# Designing an antibody against a DUF7683 protein

The target is a DUF7683 domain-containing protein from Bacteroidota.

Target sequence: METEVQRLISWFDKETDSLISEYNIEVLISLDELKTIFDPYPDDPLMYMVYDISPEIGVSLNKYFPFSFDFEKYSYQLDCFTAGT

Starting antibody Fv: VH: DVQLQESGPSLVKPSQTLSLTCSVTGDSITKRYWSWIRKFPGNRLEYMGYVAPDGKAKYNPSLKSRISITRDTSKNQYYLDLNSVTTEDTATYYCANINFDYWGQGTLVTVSA VL: DIVLTQSPATLSVTPGNSVSLSCRASQSIRGRLHWYQQKSHESPRLLIKAASILESGIPSRFSGSGSGTDFTLSINSVETEDFGMYFCQQYFTRRRTFGGGTKLEIK

The predicted pose of the binder on its target:
Amino acid sequence: METEVQRLISWFDKETDSLISEYNIEVLISLDELKTIFDPYPDDPLMYMVYDISPEIGVSLNKYFPFSFDFEKYSYQLDCFTAGT
Amino acid sequence: DVQLQESGPSLVKPSQTLSLTCSVTGDSITKRYWSWIRKFPGNRLEYMGYVAPDGKAKYNPSLKSRISITRDTSKNQYYLDLNSVTTEDTATYYCANINFDYWGQGTLVTVSA
Amino acid sequence: DIVLTQSPATLSVTPGNSVSLSCRASQSIRGRLHWYQQKSHESPRLLIKAASILESGIPSRFSGSGSGTDFTLSINSVETEDFGMYFCQQYFTRRRTFGGGTKLEIK
């Protein structure tokens, strides 16, 4: 049975490794669309694991929603957690 | 299928450098973060550090002056060097893609005179 | 660094009984916590992703709950194969940290 999750972009300061912020993208892009952009492992068919966002992946994501990446200062990842409960 | 395998010596003398190799198959080493973790006698786990997709490494501050994590993208391998070891560095060493739960089998390294 | 405090350090249980293992974070980690099992002479095995998502192939007697700072791993009807070490691990920061572990042993 699928667990209800919220997916987001999280980014970290490259110098300190500290989390800077997160941006919920659940309503902006579907799982099927995420699968075409990311190369998920076969054993993670619902993309519950963390996936790094490269500059190339960032360009692909920007086809679905605007987002200002700064890969010189930050590292970015696709992340998820359970919604609410 | 992603697989990781550690290789290197099982015995290192004090004051020498412990050097380990992690061979990765089933994924490109340039796409992910790759880490080293060790388990001490008594079962305590310590995260040692990682190498990022851009080749930059970051380390546990407790090891900062002694540790180096590097990679060779043509061989799809990454490496651990731990300098000036003591008997307190005796542990089972694992390479891992911690974010995706892929671990090597682990290799026991004993530091003994 | 984010400190993860696991309790109890050792939990003795008779097979068939249920147990709960605690992991408390020194600051909110917003559900970014994995649970691992490590049996003697084995590599760690992922049990629970993102605080509550059961990994494929893990028996349904395992479950995870919690958010923020307080997290629980529950095992309904412990089986003899379940004895070993259990670790929580946060991925809220790039420098991952582990809890000290809980040893689950036969009573």

All structures and binding outcomes here are computed predictions, not assay results.

## The antibody's binding loops

The first candidate is L:I53R/L:R94G, in CDR-L2 and CDR-L3. (H: and L: mark heavy and light chains, each numbered sequentially; unprefixed residues are the target's.) The template, meaning the best design so far, has no reliable pose, so neither old residue has known contacts. Predicted affinity is lower, and the pose remains uncertain.

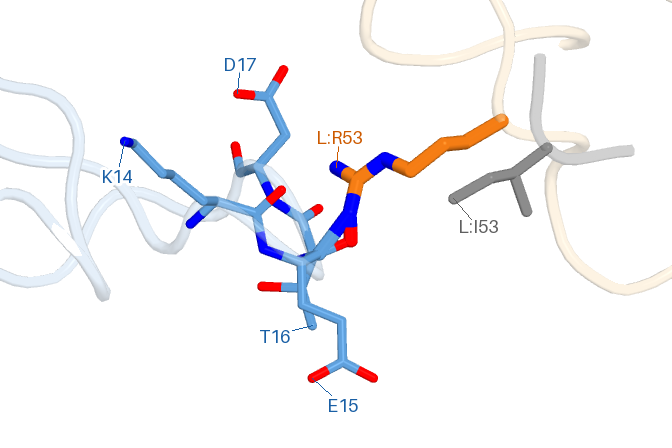
L:I53R near K14, E15 and D17, old binder overlaid on the new pose, with old side chain gray, new orange and target blue. In every panel, a dashed line is a polar contact in that particular model; the description keeps to bonds found in a majority of the models.

H:D101N/L:Y91R removes a negative charge from CDR-H3 and adds a positive one to CDR-L3, again with no known contacts. The predicted outcome for target engagement is essentially no change. No dependable pose emerges.

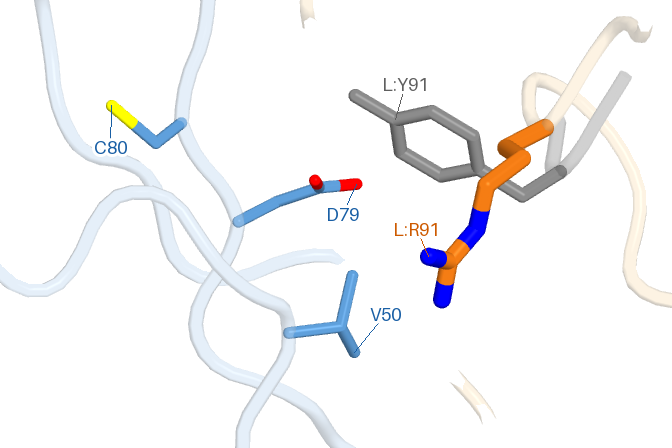
L:Y91R with V50, D79 and C80.

H:R32V/L:R94V replaces unplaced arginines in CDR-H1 and CDR-L3 with valines. Against the template, this is predicted to leave a poorer binder. No trustworthy contacts explain why.

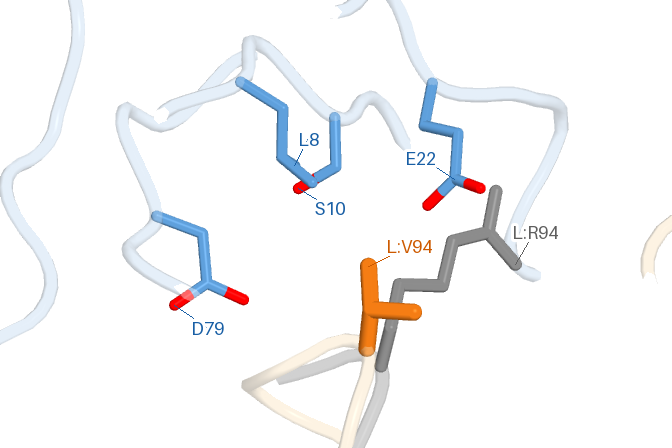
L:R94V near S10, E22 and D79, old binder overlaid on the new pose.

L:R32H/L:S52I alters CDR-L1 and CDR-L2, where contacts are likewise undefined. Predicted affinity is similar. L:H32 now rests against F81 and L:I52 against T82, but the template stays.

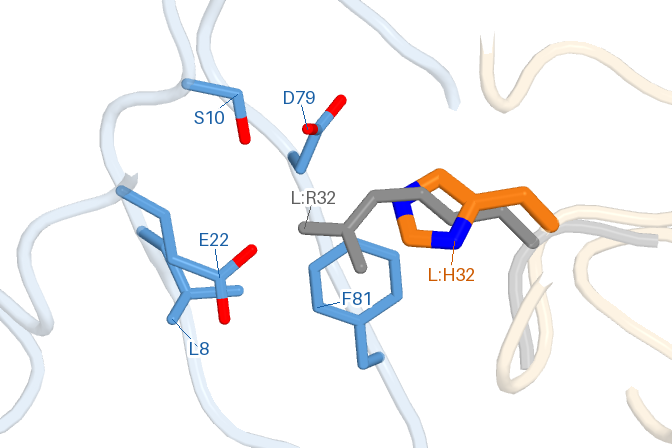
L:R32H with E22, D79 and F81.

L:Y91N/L:R94N puts asparagines at two CDR-L3 positions without assigned partners. The modelled outcome is a loss, with the pose unresolved. Every candidate lacking L:R94 has fared worse, suggesting that it matters, although each carries a second substitution.

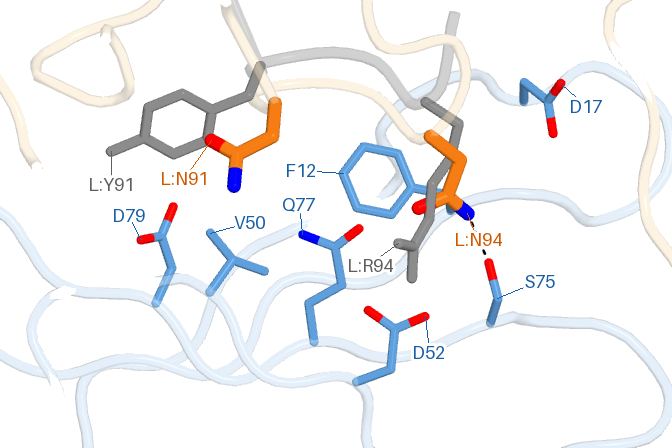
L:Y91N/L:R94N with F12, D17, D52 and D79.

## The light chain around Y48, M49 and F81

L:G31R/L:K49V adds an arginine to CDR-L1 and removes a framework lysine; neither old residue has a settled position on the target. Against the template, this is predicted to give a far better binder, and it becomes the new template. L:R31 packs against F81 and hydrogen-bonds to T85, while L:V49 meets Y48. Arginine's long stem and polar tip plausibly suit this mixed surface, and valine the aromatic ring, but the credit cannot be divided.

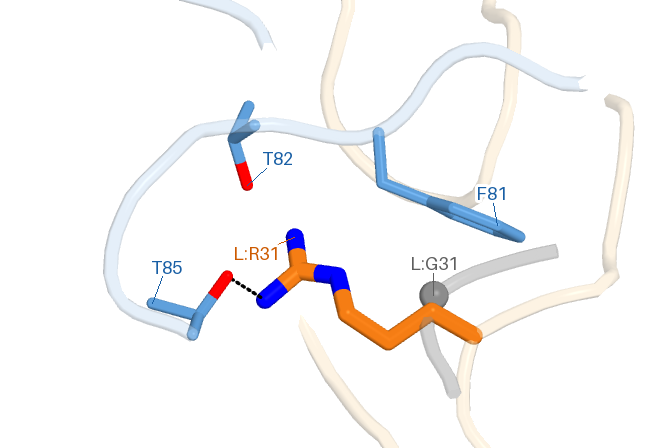
L:G31R with F81, T82 and T85.

L:E55M replaces a CDR-L2 glutamate that touches M49 and lies near the similarly charged D44. Predicted affinity is higher, so the substitution is carried forward. L:M55 packs against both residues, probably relieving repulsion while offering M49 a hydrophobic partner.

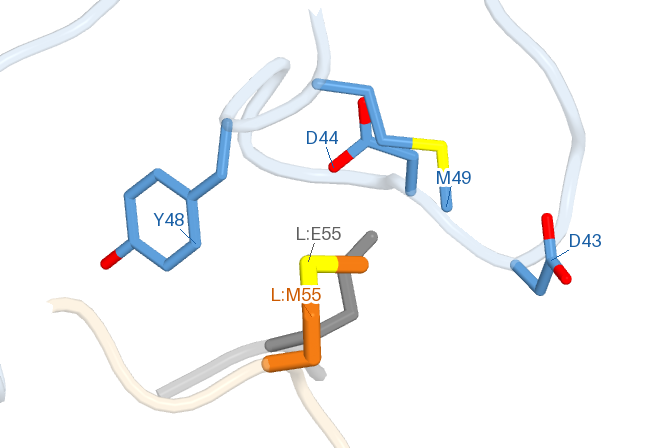
L:E55M with D44, Y48 and M49.

L:Y91F removes the hydroxyl from a CDR-L3 ring lying against V50. The computed outcome is little change, and tyrosine stays. Phenylalanine keeps V50 and also reaches F81, suggesting that the hydroxyl is dispensable.

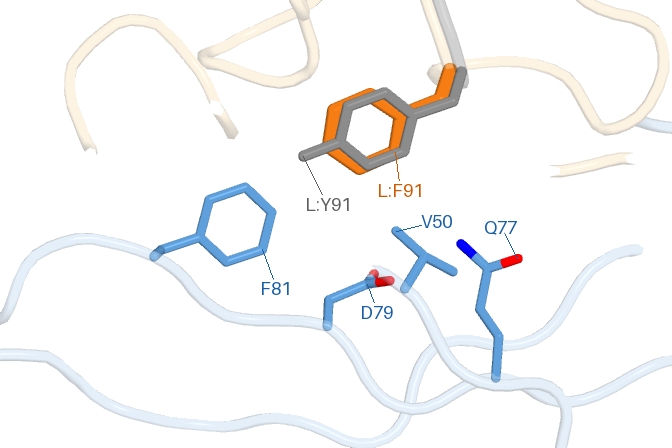
L:Y91F with V50, D79 and F81.

## The heavy chain around Y41, V50 and D52

H:D27N/H:Y33H changes two CDR-H1 residues: the aspartate has no lasting contact, and the tyrosine leans on D52. This is predicted to leave a poorer binder. H:N27 stays free, while H:H33 adds hydrogen bonds to D52. Other contacts appear, but H:Y50 loses its bond to D17 and H:D101 leaves Y41, so the rearrangement may cost more than it returns.

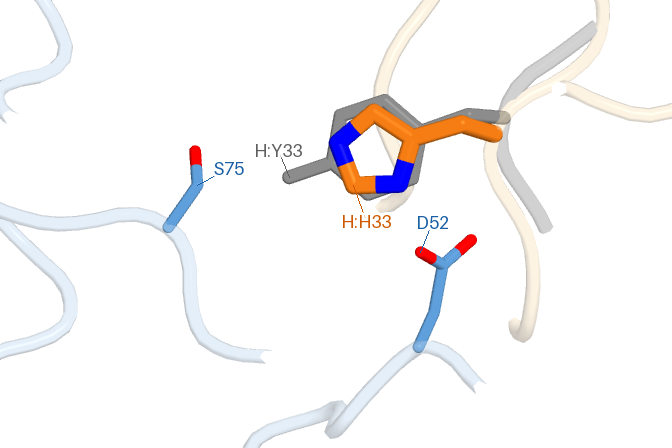
H:Y33H with D52 and S75.

H:N99S/H:F100A shrinks two CDR-H3 residues. H:N99 packs against V50 and hydrogen-bonds to its backbone; H:F100 has no stable partner. Predicted affinity is higher, and the pair joins the template. H:S99 keeps the packing without the bond, H:A100 reaches Y41 as H:D101 and H:Y102 leave it, and L:R95 gains a backbone hydrogen bond to D17. Smaller side chains may let the loop seat more comfortably.

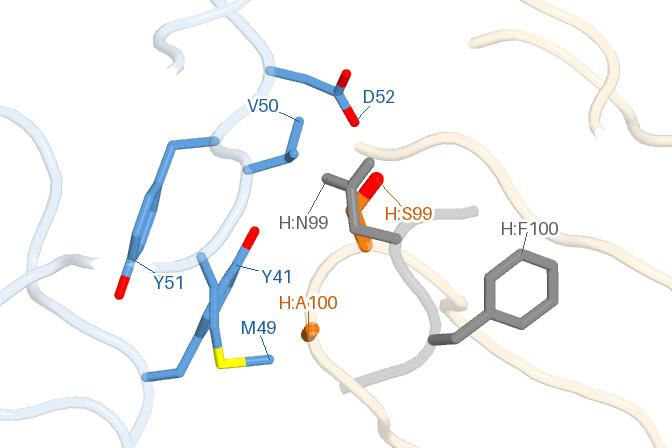
H:N99S/H:F100A with Y41, V50 and D52.

## The light chain along D79 to T85

L:R31T/L:I53V shortens two side chains. L:R31 packs against F81 and hydrogen-bonds to T82 and T85, while L:I53 covers Y48, C80, F81 and T82. The predicted outcome is a loss of engagement. Threonine only grazes F81 and T85, and valine keeps Y48 but shifts toward T3 and V5. L:R32 and L:A50 also leave F81, so poorer coverage of that ring is a likely cause.

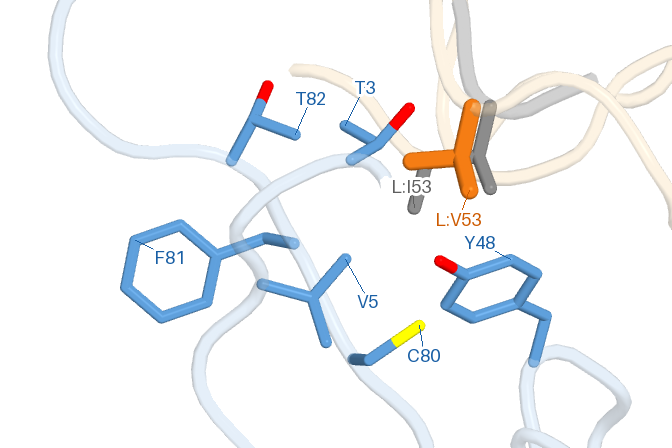
L:I53V with V5, Y48, F81 and T82.

L:V49K/L:R95P restores the framework lysine and puts proline into CDR-L3. L:V49 now only brushes Y48 and C80, and L:R95 makes the backbone bond to D17. This is predicted to leave a far poorer binder. Lysine gains a salt bridge to D79, backbone bonds to Y48 and C80, and packing against Y48 and M49. However, proline loses D17, and L:L46, L:M55 and L:Y91 lose M49, D44 and V50, respectively. Lysine may crowd its neighbors, or proline, which lacks a backbone NH, may disrupt the loop.

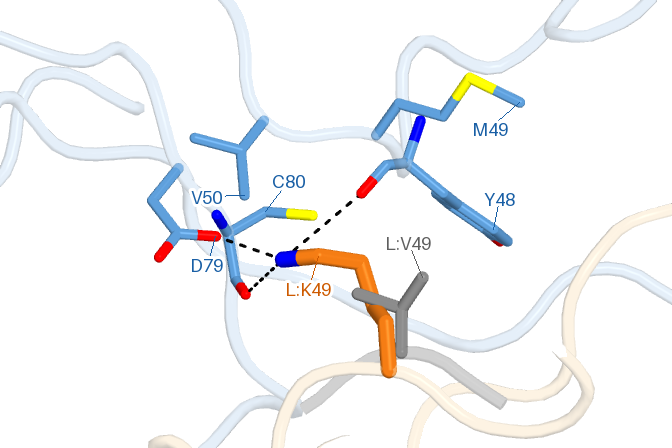
L:V49K with Y48, M49, D79 and C80.

## Charged contacts and the CDR3 loops

H:D54E lengthens a CDR-H2 acid that forms a salt bridge with K14. Predicted affinity is similar, so aspartate remains. Glutamate keeps the bridge, presumably because flexible lysine accommodates either length.

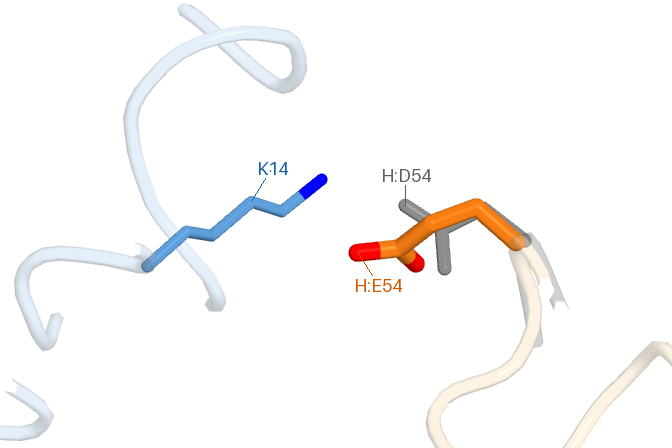
H:D54E with K14.

L:R31Q/L:R32F neutralizes two CDR-L1 arginines. L:R31 holds F81, T82 and T85; L:R32 forms salt bridges with E22 and D79, hydrogen-bonds to S10, and packs against L19 and F81. The modelled outcome is a large loss. Glutamine still touches F81, and phenylalanine L19 and F81, but all polar links from both positions vanish. Packing alone apparently cannot replace them on this acidic face.

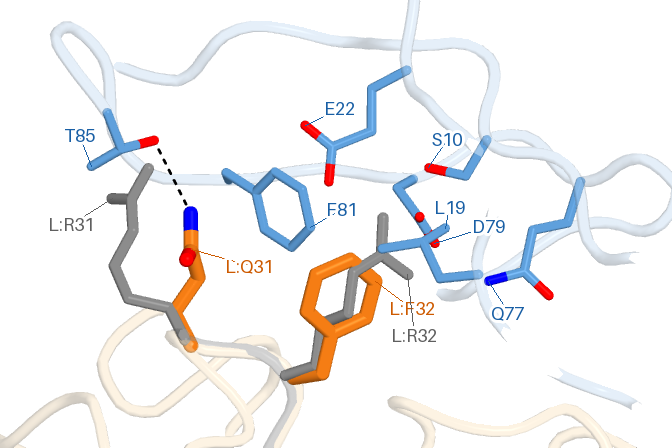
L:R31Q/L:R32F with S10, E22, D79, F81 and T85.

L:R96W replaces a CDR-L3 arginine that scarcely reaches V50. Against the template, this is predicted to leave binding about unchanged, and it is not kept. Tryptophan finds no consistent partner, and gains and losses elsewhere may cancel.

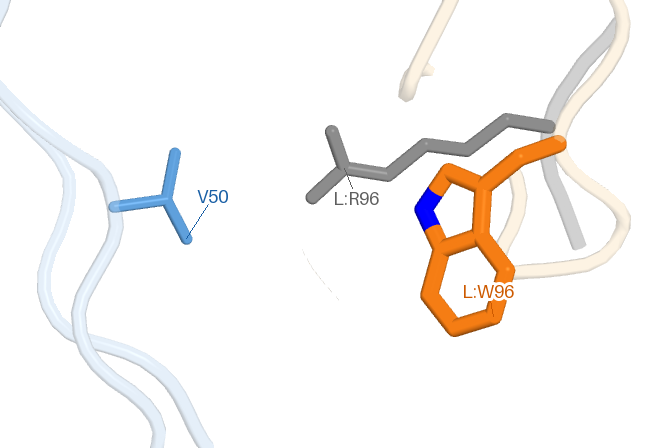
L:R96W with V50.

H:A100L enlarges the CDR-H3 alanine resting against Y41. Predicted affinity is lower. Leucine, like the original phenylalanine, makes no sustained target contact, and new contacts elsewhere evidently fail to compensate. This position probably suits a small residue.

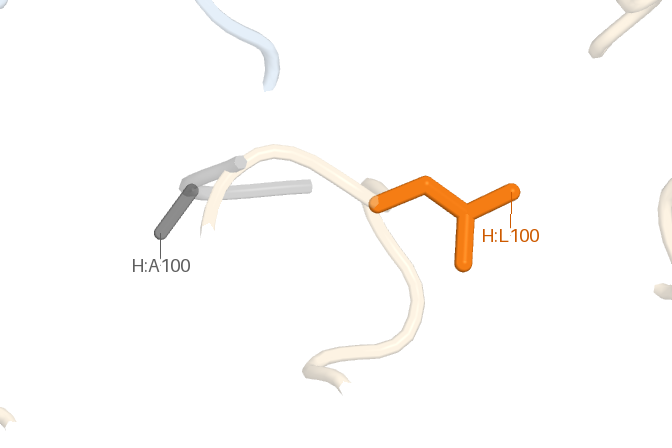
H:A100L, old binder overlaid on the new pose, with no target residue close enough to draw.

## The assembled interface

The best design carries L:G31R/L:K49V/L:E55M/H:N99S/H:F100A. It has a confidently modelled interface and is predicted to bind far better than the starting antibody.

Final sequence: VH: DVQLQESGPSLVKPSQTLSLTCSVTGDSITKRYWSWIRKFPGNRLEYMGYVAPDGKAKYNPSLKSRISITRDTSKNQYYLDLNSVTTEDTATYYCANISADYWGQGTLVTVSA VL: DIVLTQSPATLSVTPGNSVSLSCRASQSIRRRLHWYQQKSHESPRLLIVAASILMSGIPSRFSGSGSGTDFTLSINSVETEDFGMYFCQQYFTRRRTFGGGTKLEIK

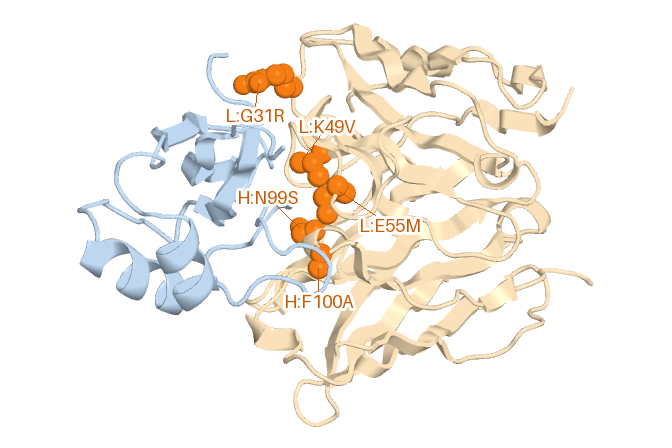
The whole final complex, target pale blue and binder pale orange, with changed side chains as orange spheres.

The predictions favor positive charge facing the target's acids: L:R30 and L:R32 toward E22, L:R32 also toward D79, and L:R94 toward D52. L:R94 additionally packs against F12 and, with L:R95, binds D17 through the backbone. Arginine at L:31 spans F81, T82 and T85, while either acid at H:54 serves K14.

Between these polar anchors, the models favor hydrophobic side chains: valine at L:49 and isoleucine at L:53 near Y48, methionine at L:55 against M49, and an aromatic ring at L:91 against V50. Small residues at H:99 and H:100 suit V50 and Y41.

The predictions argue against an acid beside D44 and bulk at H:100. On the evidence of paired substitutions only, they also discourage removing the arginines at L:31, L:32 or L:94, shortening L:I53, and combining lysine at L:49 with proline at L:95.